Interviewer: The target is the MmcQ protein from Cardiobacterium: MSAVFIVIEKMIPQMLLTEIERRYGVVPEYLWRDAPDYAVFRHAENRKWFAVLLNPPGVRLGLAQTEAVWVLNVKALPENLVILRGMDGVLPAYHMNKSHWLSLHLAALPDAVILDLLDDSFQLTRKKFKPRILHDAPA

The starting design is a 78-residue minibinder: MIYKLPLKNVPKYEADLDLLVAPLEEMFKKAGLDKEFAPAKVEGNNVYFPDQDDDSVYMGWLEDGVLYARKVPPSAVQ

Predicted structure:
Amino acid sequence: MSAVFIVIEKMIPQMLLTEIERRYGVVPEYLWRDAPDYAVFRHAENRKWFAVLLNPPGVRLGLAQTEAVWVLNVKALPENLVILRGMDGVLPAYHMNKSHWLSLHLAALPDAVILDLLDDSFQLTRKKFKPRILHDAPA
Amino acid sequence: MIYKLPLKNVPKYEADLDLLVAPLEEMFKKAGLDKEFAPAKVEGNNVYFPDQDDDSVYMGWLEDGVLYARKVPPSAVQ
């Protein structure tokens, strides 16, 4: 029992929920009646989604397995998507726009990679407007 | 207001209505709107897309090779 909780080599959904709350102060929202386990994480300040936790059947992700697998959807820059999807366990996004999002297979990726890409998504979605709007300088 | 976007490869979308999220976002971008969606519900050939930013809901459907969408009351989601 205690050894399992000390070893953090693979991220499980509950650990991910805890880490997101610890890092960002964000708790999950469950917005889909037909998919009550799907969790959305959004910024309080602008309401943008920065992550979505899902458990679709593997075949819906292009995998061979029919059983459910856990994925974390994160936003990424379009120019980075092809390079990132070259990594085993980084998949075209399920349920979201594949030109802007990725699905991270939790069981197949190192936890550090998952957390790094999650943080990139958090930072990418933090603000909607460009710095010049923040200058008080009239156009 | 009804938005529309002619699609290529309509059988692809008929086989998996989840794929409509990208054309839907393209449809709004062409109208000058930067919206992001995820499907919440499929009812027959209708797909309901909550808007991330303002909690409104859009209903999308395919007819004769064209994707249509219109805003619906949030209570219309089943």

How does it sit on the target?

Designer: The prediction cannot place it with any confidence. All structures and binding changes here come from a computer model's assessment of each variant, and none is measured.

Interviewer: The first trial is Pro39Ile, in the binder's second strand. What happens?

Designer: It is predicted to bind far more tightly, and becomes the best design so far. The binder now has a defined position, with Ile39 resting against target His95 and their backbones hydrogen bonded. Proline lacks an amide hydrogen and often disrupts strands, so removing it may help, though the choice of replacement could matter too.

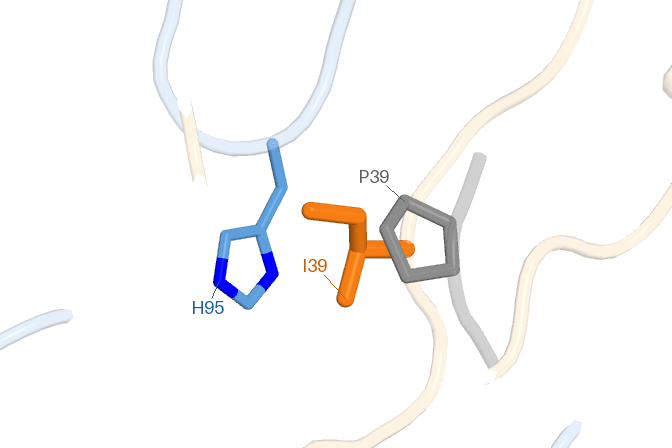
Pro39Ile beside target His95, with the old side chain gray, the new one orange and target residues blue. In every panel, a dashed line is a polar contact in that particular model; the text follows the consensus of the predictions, so the two can differ.

Interviewer: With Ile39 in place, what about Gln52Val, in a binder loop?

Designer: That is predicted to impair binding. Valine, like glutamine, touches target Trp49 and makes a backbone hydrogen bond with it. Binder Glu36 gains a hydrogen bond to target Trp101, but binder Asp53 stops packing against target Lys48. A short, branched side chain may suit this loop less well.

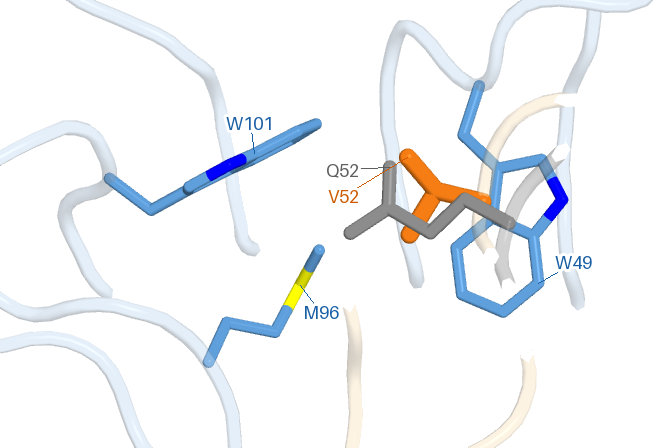
Gln52Val with target Trp49, Met96 and Trp101.

Interviewer: And Val77Tyr, near the binder's C terminus?

Designer: The variant is predicted to bind far worse. Val77 lies against target Trp32 and pairs its backbone with target Arg33, whereas tyrosine only leans on Arg33. Binder Pro50 also leaves Trp32, and Ile39 trades one hydrogen bond to target His95 for one to Trp32. The large ring seems to disturb the interface beyond its own site.

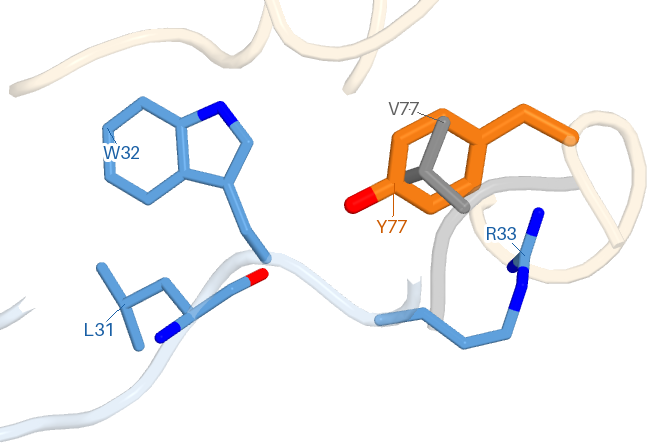
Val77Tyr with target Leu31, Trp32 and Arg33.

Interviewer: What does Ile39Met do in the second strand?

Designer: It is predicted to be severely damaging. Where isoleucine holds against target His95, methionine leaves the binder without a reliable placement. Simply removing proline is therefore insufficient. Isoleucine's shape and preference for strands may help position the backbone.

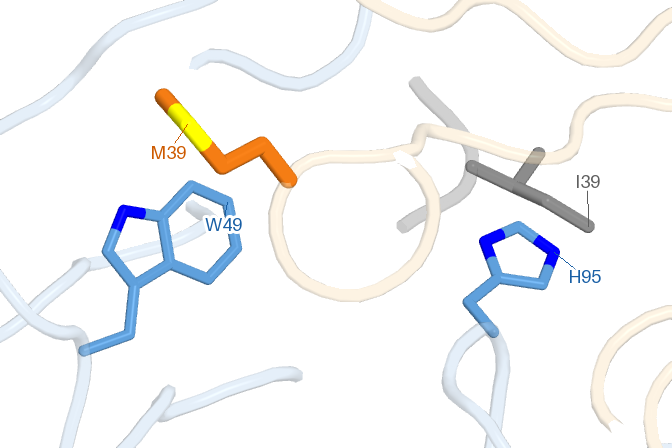
Ile39Met laid onto the earlier design's pose, with target Trp49 and His95.

Interviewer: How does Gln52Asp fare?

Designer: It is predicted to bind more weakly. Aspartate still touches target Trp49 but gives up the hydrogen bond. It forms a salt bridge with target Lys48, while binder Asp53 loses its own bridge and packing there. The neighboring acids may be competing for one lysine, and a new bond from binder Glu36 to target Trp101 does not appear to compensate.

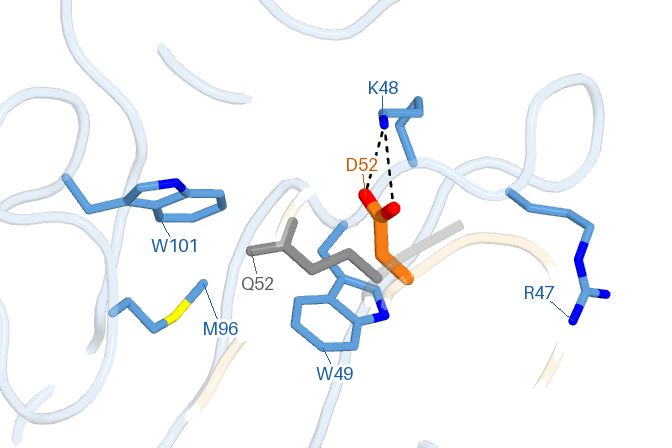
Gln52Asp with target Arg47, Lys48, Trp49, Met96 and Trp101.

Interviewer: What about Val77Pro in the binder's tail?

Designer: Binding is predicted to be worse. Valine's packing with target Trp32 and its backbone bond to target Arg33 both disappear, and proline finds no lasting contact. Its constrained backbone may steer the tail away. Binder Asp18 gains a hydrogen bond to target His95, apparently too little to offset this.

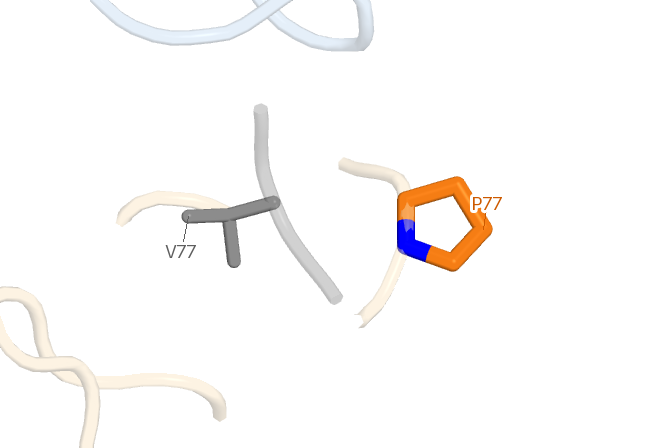
Val77Pro with the old binder laid onto the new pose and no target residue near enough to draw.

Interviewer: And Val77Ile?

Designer: This too is predicted to impair binding. Isoleucine keeps the contact with target Trp32 but loses the backbone pairing with target Arg33. All three replacements lose that bond, suggesting that valine best lets the tail lie along the target in this design.

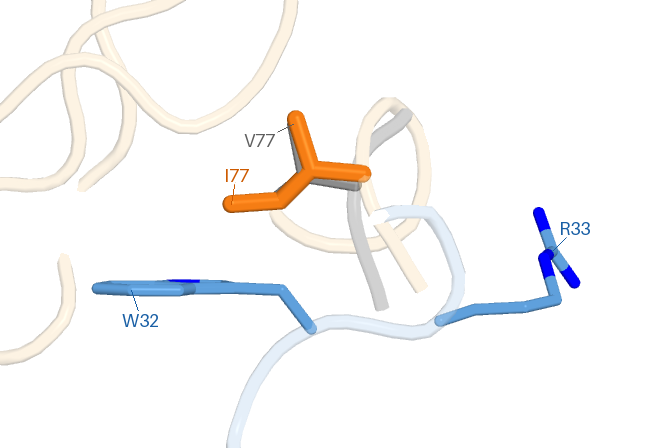
Val77Ile with target Trp32 and Arg33.

Interviewer: What comes of Asp18His+Ile39Val, in the second helix and second strand?

Designer: The pair is predicted to bind far more weakly. Asp18 nestles against target Tyr94, His95 and Lys98, bonding to the His95 backbone and forming a salt bridge with Lys98. Histidine retains only the packing with His95, and binder Val21 loses target Asn97. Val39 keeps isoleucine's contacts, so the missing acid is the likelier cause, but the trial does not separate the two.

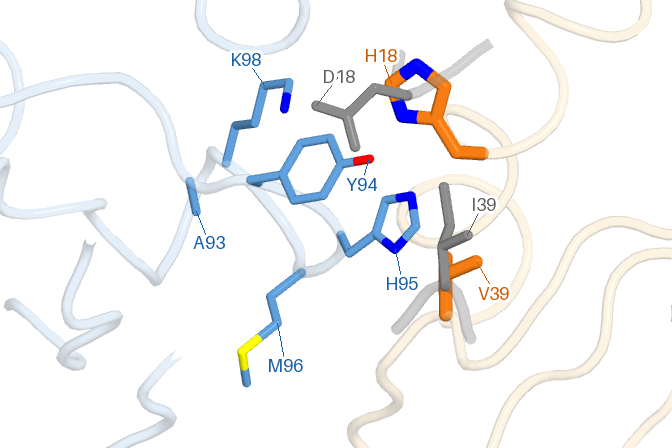
Asp18His+Ile39Val with target Ala93, Tyr94, His95, Met96 and Lys98.

Interviewer: How does Gln52Met fare?

Designer: It is predicted to improve binding, and joins Ile39 in the best design so far. Methionine loses glutamine's hydrogen bond to target Trp49 but stays against that ring and also reaches target Met96 and Trp101. A flexible, nonpolar chain plausibly suits this hydrophobic patch, at least with the binder's present sequence.

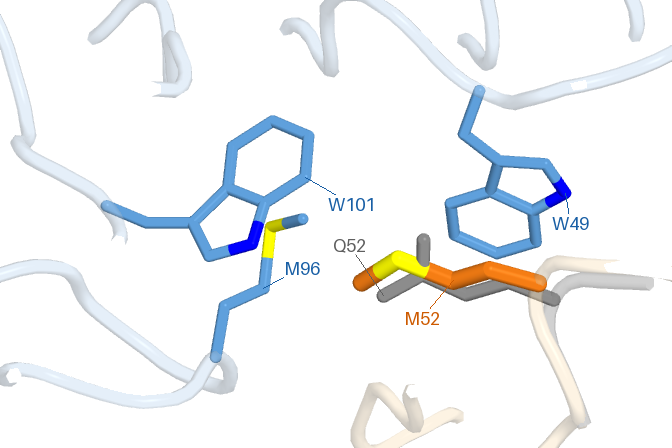
Gln52Met with target Trp49, Met96 and Trp101.

Interviewer: What about Ala38Met+Pro50Ile, in the second and third strands?

Designer: Predicted binding is essentially unchanged, so neither is kept. Ala38 touches only target Trp49, while methionine adds the target's Trp32, Val52, His95 and Met96. Ile50 keeps proline's contact with Trp32 and adds Trp49. New hydrogen bonds appear elsewhere, but binder Asp18 leaves target Tyr94 and binder Val77 leaves Trp32. Gains and losses may cancel.

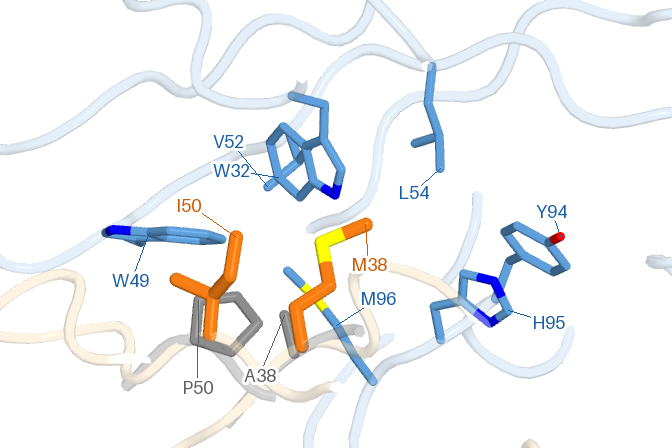
Ala38Met+Pro50Ile with target Trp32, Trp49, Val52, Leu54, Tyr94, His95 and Met96.

Interviewer: And Pro50Ile alone?

Designer: It is predicted to be tolerated without a gain, and is not carried forward here. Position 50 switches from target Trp32 to Trp49. Binder Ala38 and Ile39 pick up contacts with Trp32 as Ala40 and Val77 lose theirs, which looks like an even exchange around that ring.

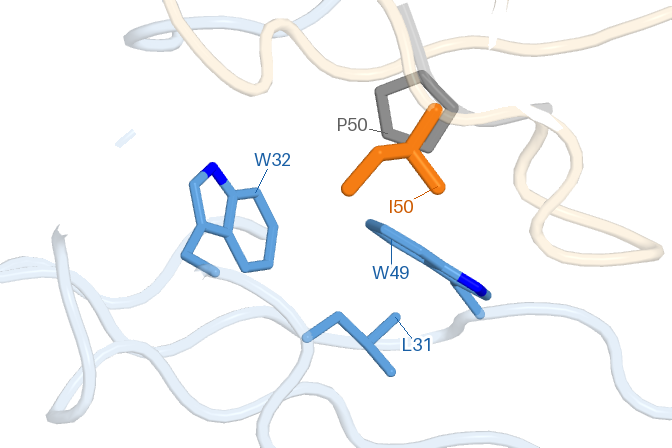
Pro50Ile with target Leu31, Trp32 and Trp49.

Interviewer: What does Ala38Met+Lys71Glu do?

Designer: That combination is predicted to bind worse. Met38 extends beyond target Trp49 to the target's Trp32, Tyr38, Val52, Leu54, His95 and Met96, and binder Glu36 gains bonds to target Lys48 and Trp101. Position 71, in the binder's fifth strand, has no persistent target contact with either charge. These contacts do not explain the decline.

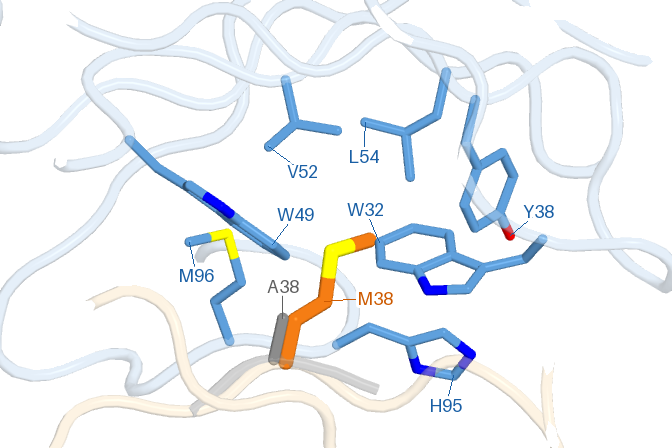
Ala38Met with target Trp32, Tyr38, Trp49, Val52, Leu54, His95 and Met96.

Interviewer: And Glu14Leu+Ala38Met?

Designer: It is predicted to bind more weakly. In the binder's first helix, Glu14 has no stable target partner, and leucine merely grazes target Arg60. Met38 again spreads from target Trp49 across the surrounding residues. None of the three combinations containing it improves predicted binding, which could reflect crowding, although it never appears alone.

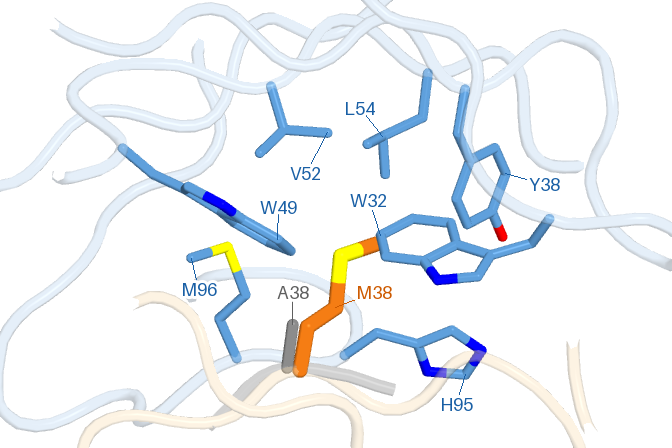
Ala38Met among target Trp32, Tyr38, Trp49, Val52, Leu54, His95 and Met96.

Interviewer: What comes of Pro11Glu+Pro50Ile?

Designer: Together they are predicted to be advantageous, and both enter the best design so far. Ile50 now spans target Trp32 and Trp49, where proline reaches only Trp32, while binder Gln78 loses a hydrogen bond to target Arg33. Position 11, in the first helix, makes no lasting target contact before or after. Since Pro50Ile alone is neutral, Glu11 seems to contribute, perhaps through the helix or jointly with Ile50.

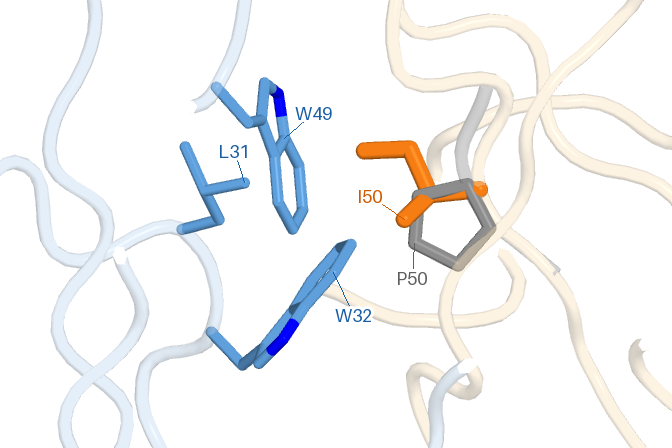
Pro50Ile beside target Leu31, Trp32 and Trp49.

Interviewer: On that design, what does the reversal Met52Gln do?

Designer: It is predicted to bind about equally well, and Met52 stays. Glutamine keeps the packing and hydrogen bond that methionine now has with target Trp49, loses target Met96 and Trp101, and adds a hydrogen bond to target Arg42. Binder Ile50 slips off Trp49. Methionine's earlier advantage seems to depend on the surrounding sequence.

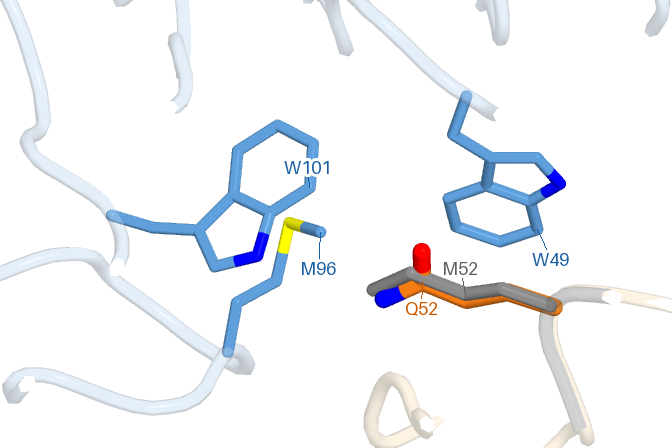
Met52Gln with target Trp49, Met96 and Trp101.

Interviewer: And Met52Leu?

Designer: This substitution is predicted to be neutral, so methionine again remains. Leucine touches only target Trp49, without the hydrogen bond or the reach to target Met96 and Trp101. Those extra contacts appear dispensable in this design.

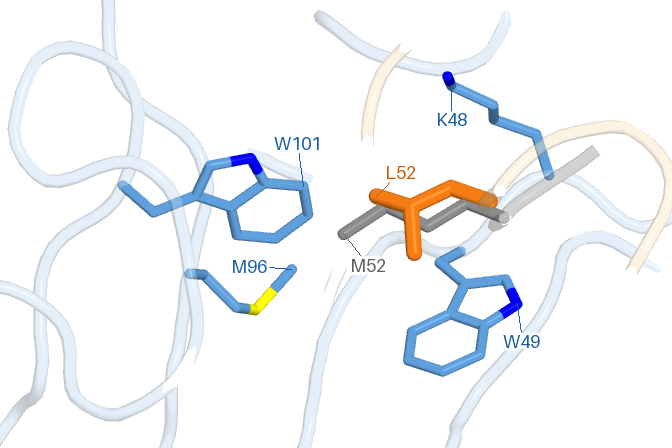
Met52Leu with target Lys48, Trp49, Met96 and Trp101.

Interviewer: How does Ala22Gln+Ile39Gln fare?

Designer: It is predicted to impair binding. In the second helix, Gln22 settles against target Asn97, which alanine only brushes. Gln39 keeps the contacts with target His95, but another backbone hydrogen bond moves from target Tyr38 to Trp32. Binder Asp55 also comes near target Glu29. Repulsion between those acids or a shifted strand could be responsible, and neither substitution can be singled out.

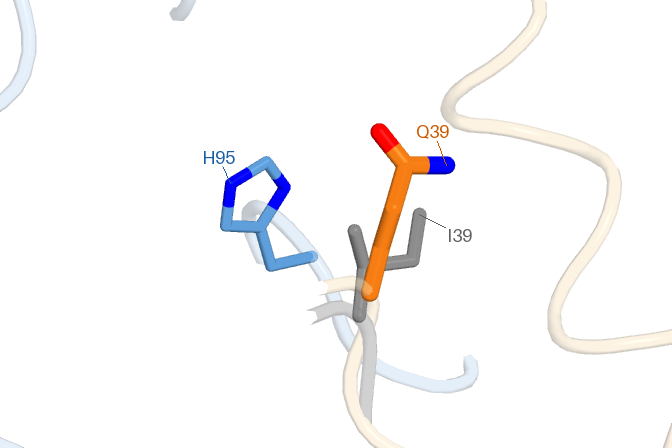
Ile39Gln with target His95.

Interviewer: What about Glu36Lys+Ile39Val?

Designer: The variant is predicted to bind worse. Glu36, in a binder loop, forms a salt bridge with target Lys75, whereas lysine finds no steady partner, as might be expected between like charges. Val39 holds on to target His95 but shifts a backbone bond from target Tyr38 to Trp32. The lost bridge is a plausible cause, though valine may contribute.

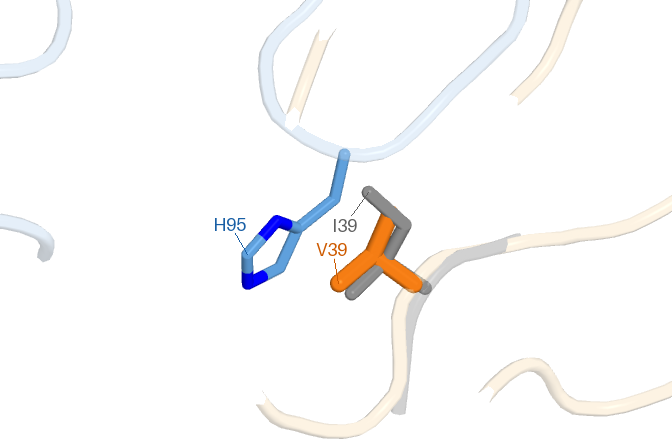
Ile39Val with target His95.

Interviewer: Which design is best overall?

Designer: The one carrying Pro11Glu+Pro39Ile+Pro50Ile+Gln52Met. It has a confidently modelled interface and is predicted to bind far more tightly than the start.

Its sequence is: MIYKLPLKNVEKYEADLDLLVAPLEEMFKKAGLDKEFAIAKVEGNNVYFIDMDDDSVYMGWLEDGVLYARKVPPSAVQ

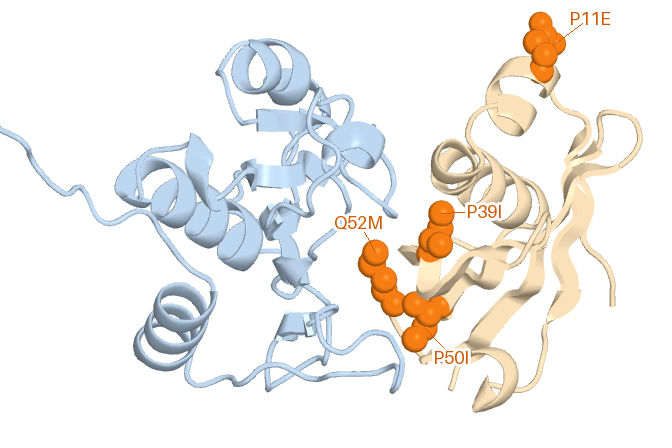
The final complex, with the target pale blue, the binder pale orange and side chains that differ from the start as orange spheres.

Interviewer: So what does this target want from a binder?

Designer: Above all, the predictions favor isoleucine at binder position 39, in a strand whose backbone pairs with target His95. Around it, they favor nonpolar cover for target Trp32 and Trp49, supplied by binder Ala38, Ala40, Ile50 and Val77, though Ile50 brings a predicted gain only alongside Glu11. Position 52 needs a fairly long, uncharged side chain against Trp49, with methionine, glutamine and leucine comparable in the final design.

They also favor acids facing the target's basic residues: binder Asp18 with Lys98, Glu36 with Lys75, Asp53 with Lys48 and Asp55 with Arg42. The binder's second helix adds Leu19, Val21 and Glu25 along target Met96 to Lys98. Support for these acids and helix contacts comes from the modelled structure and, for Asp18 and Glu36, paired substitutions.

The predictions argue against proline or methionine at binder position 39, valine or aspartate at 52, and tyrosine, proline or isoleucine at 77. Less directly, they discourage replacing Asp18 or Glu36, putting valine or glutamine at 39, and enlarging Ala38 to methionine, where touching more of the target never comes with tighter predicted binding.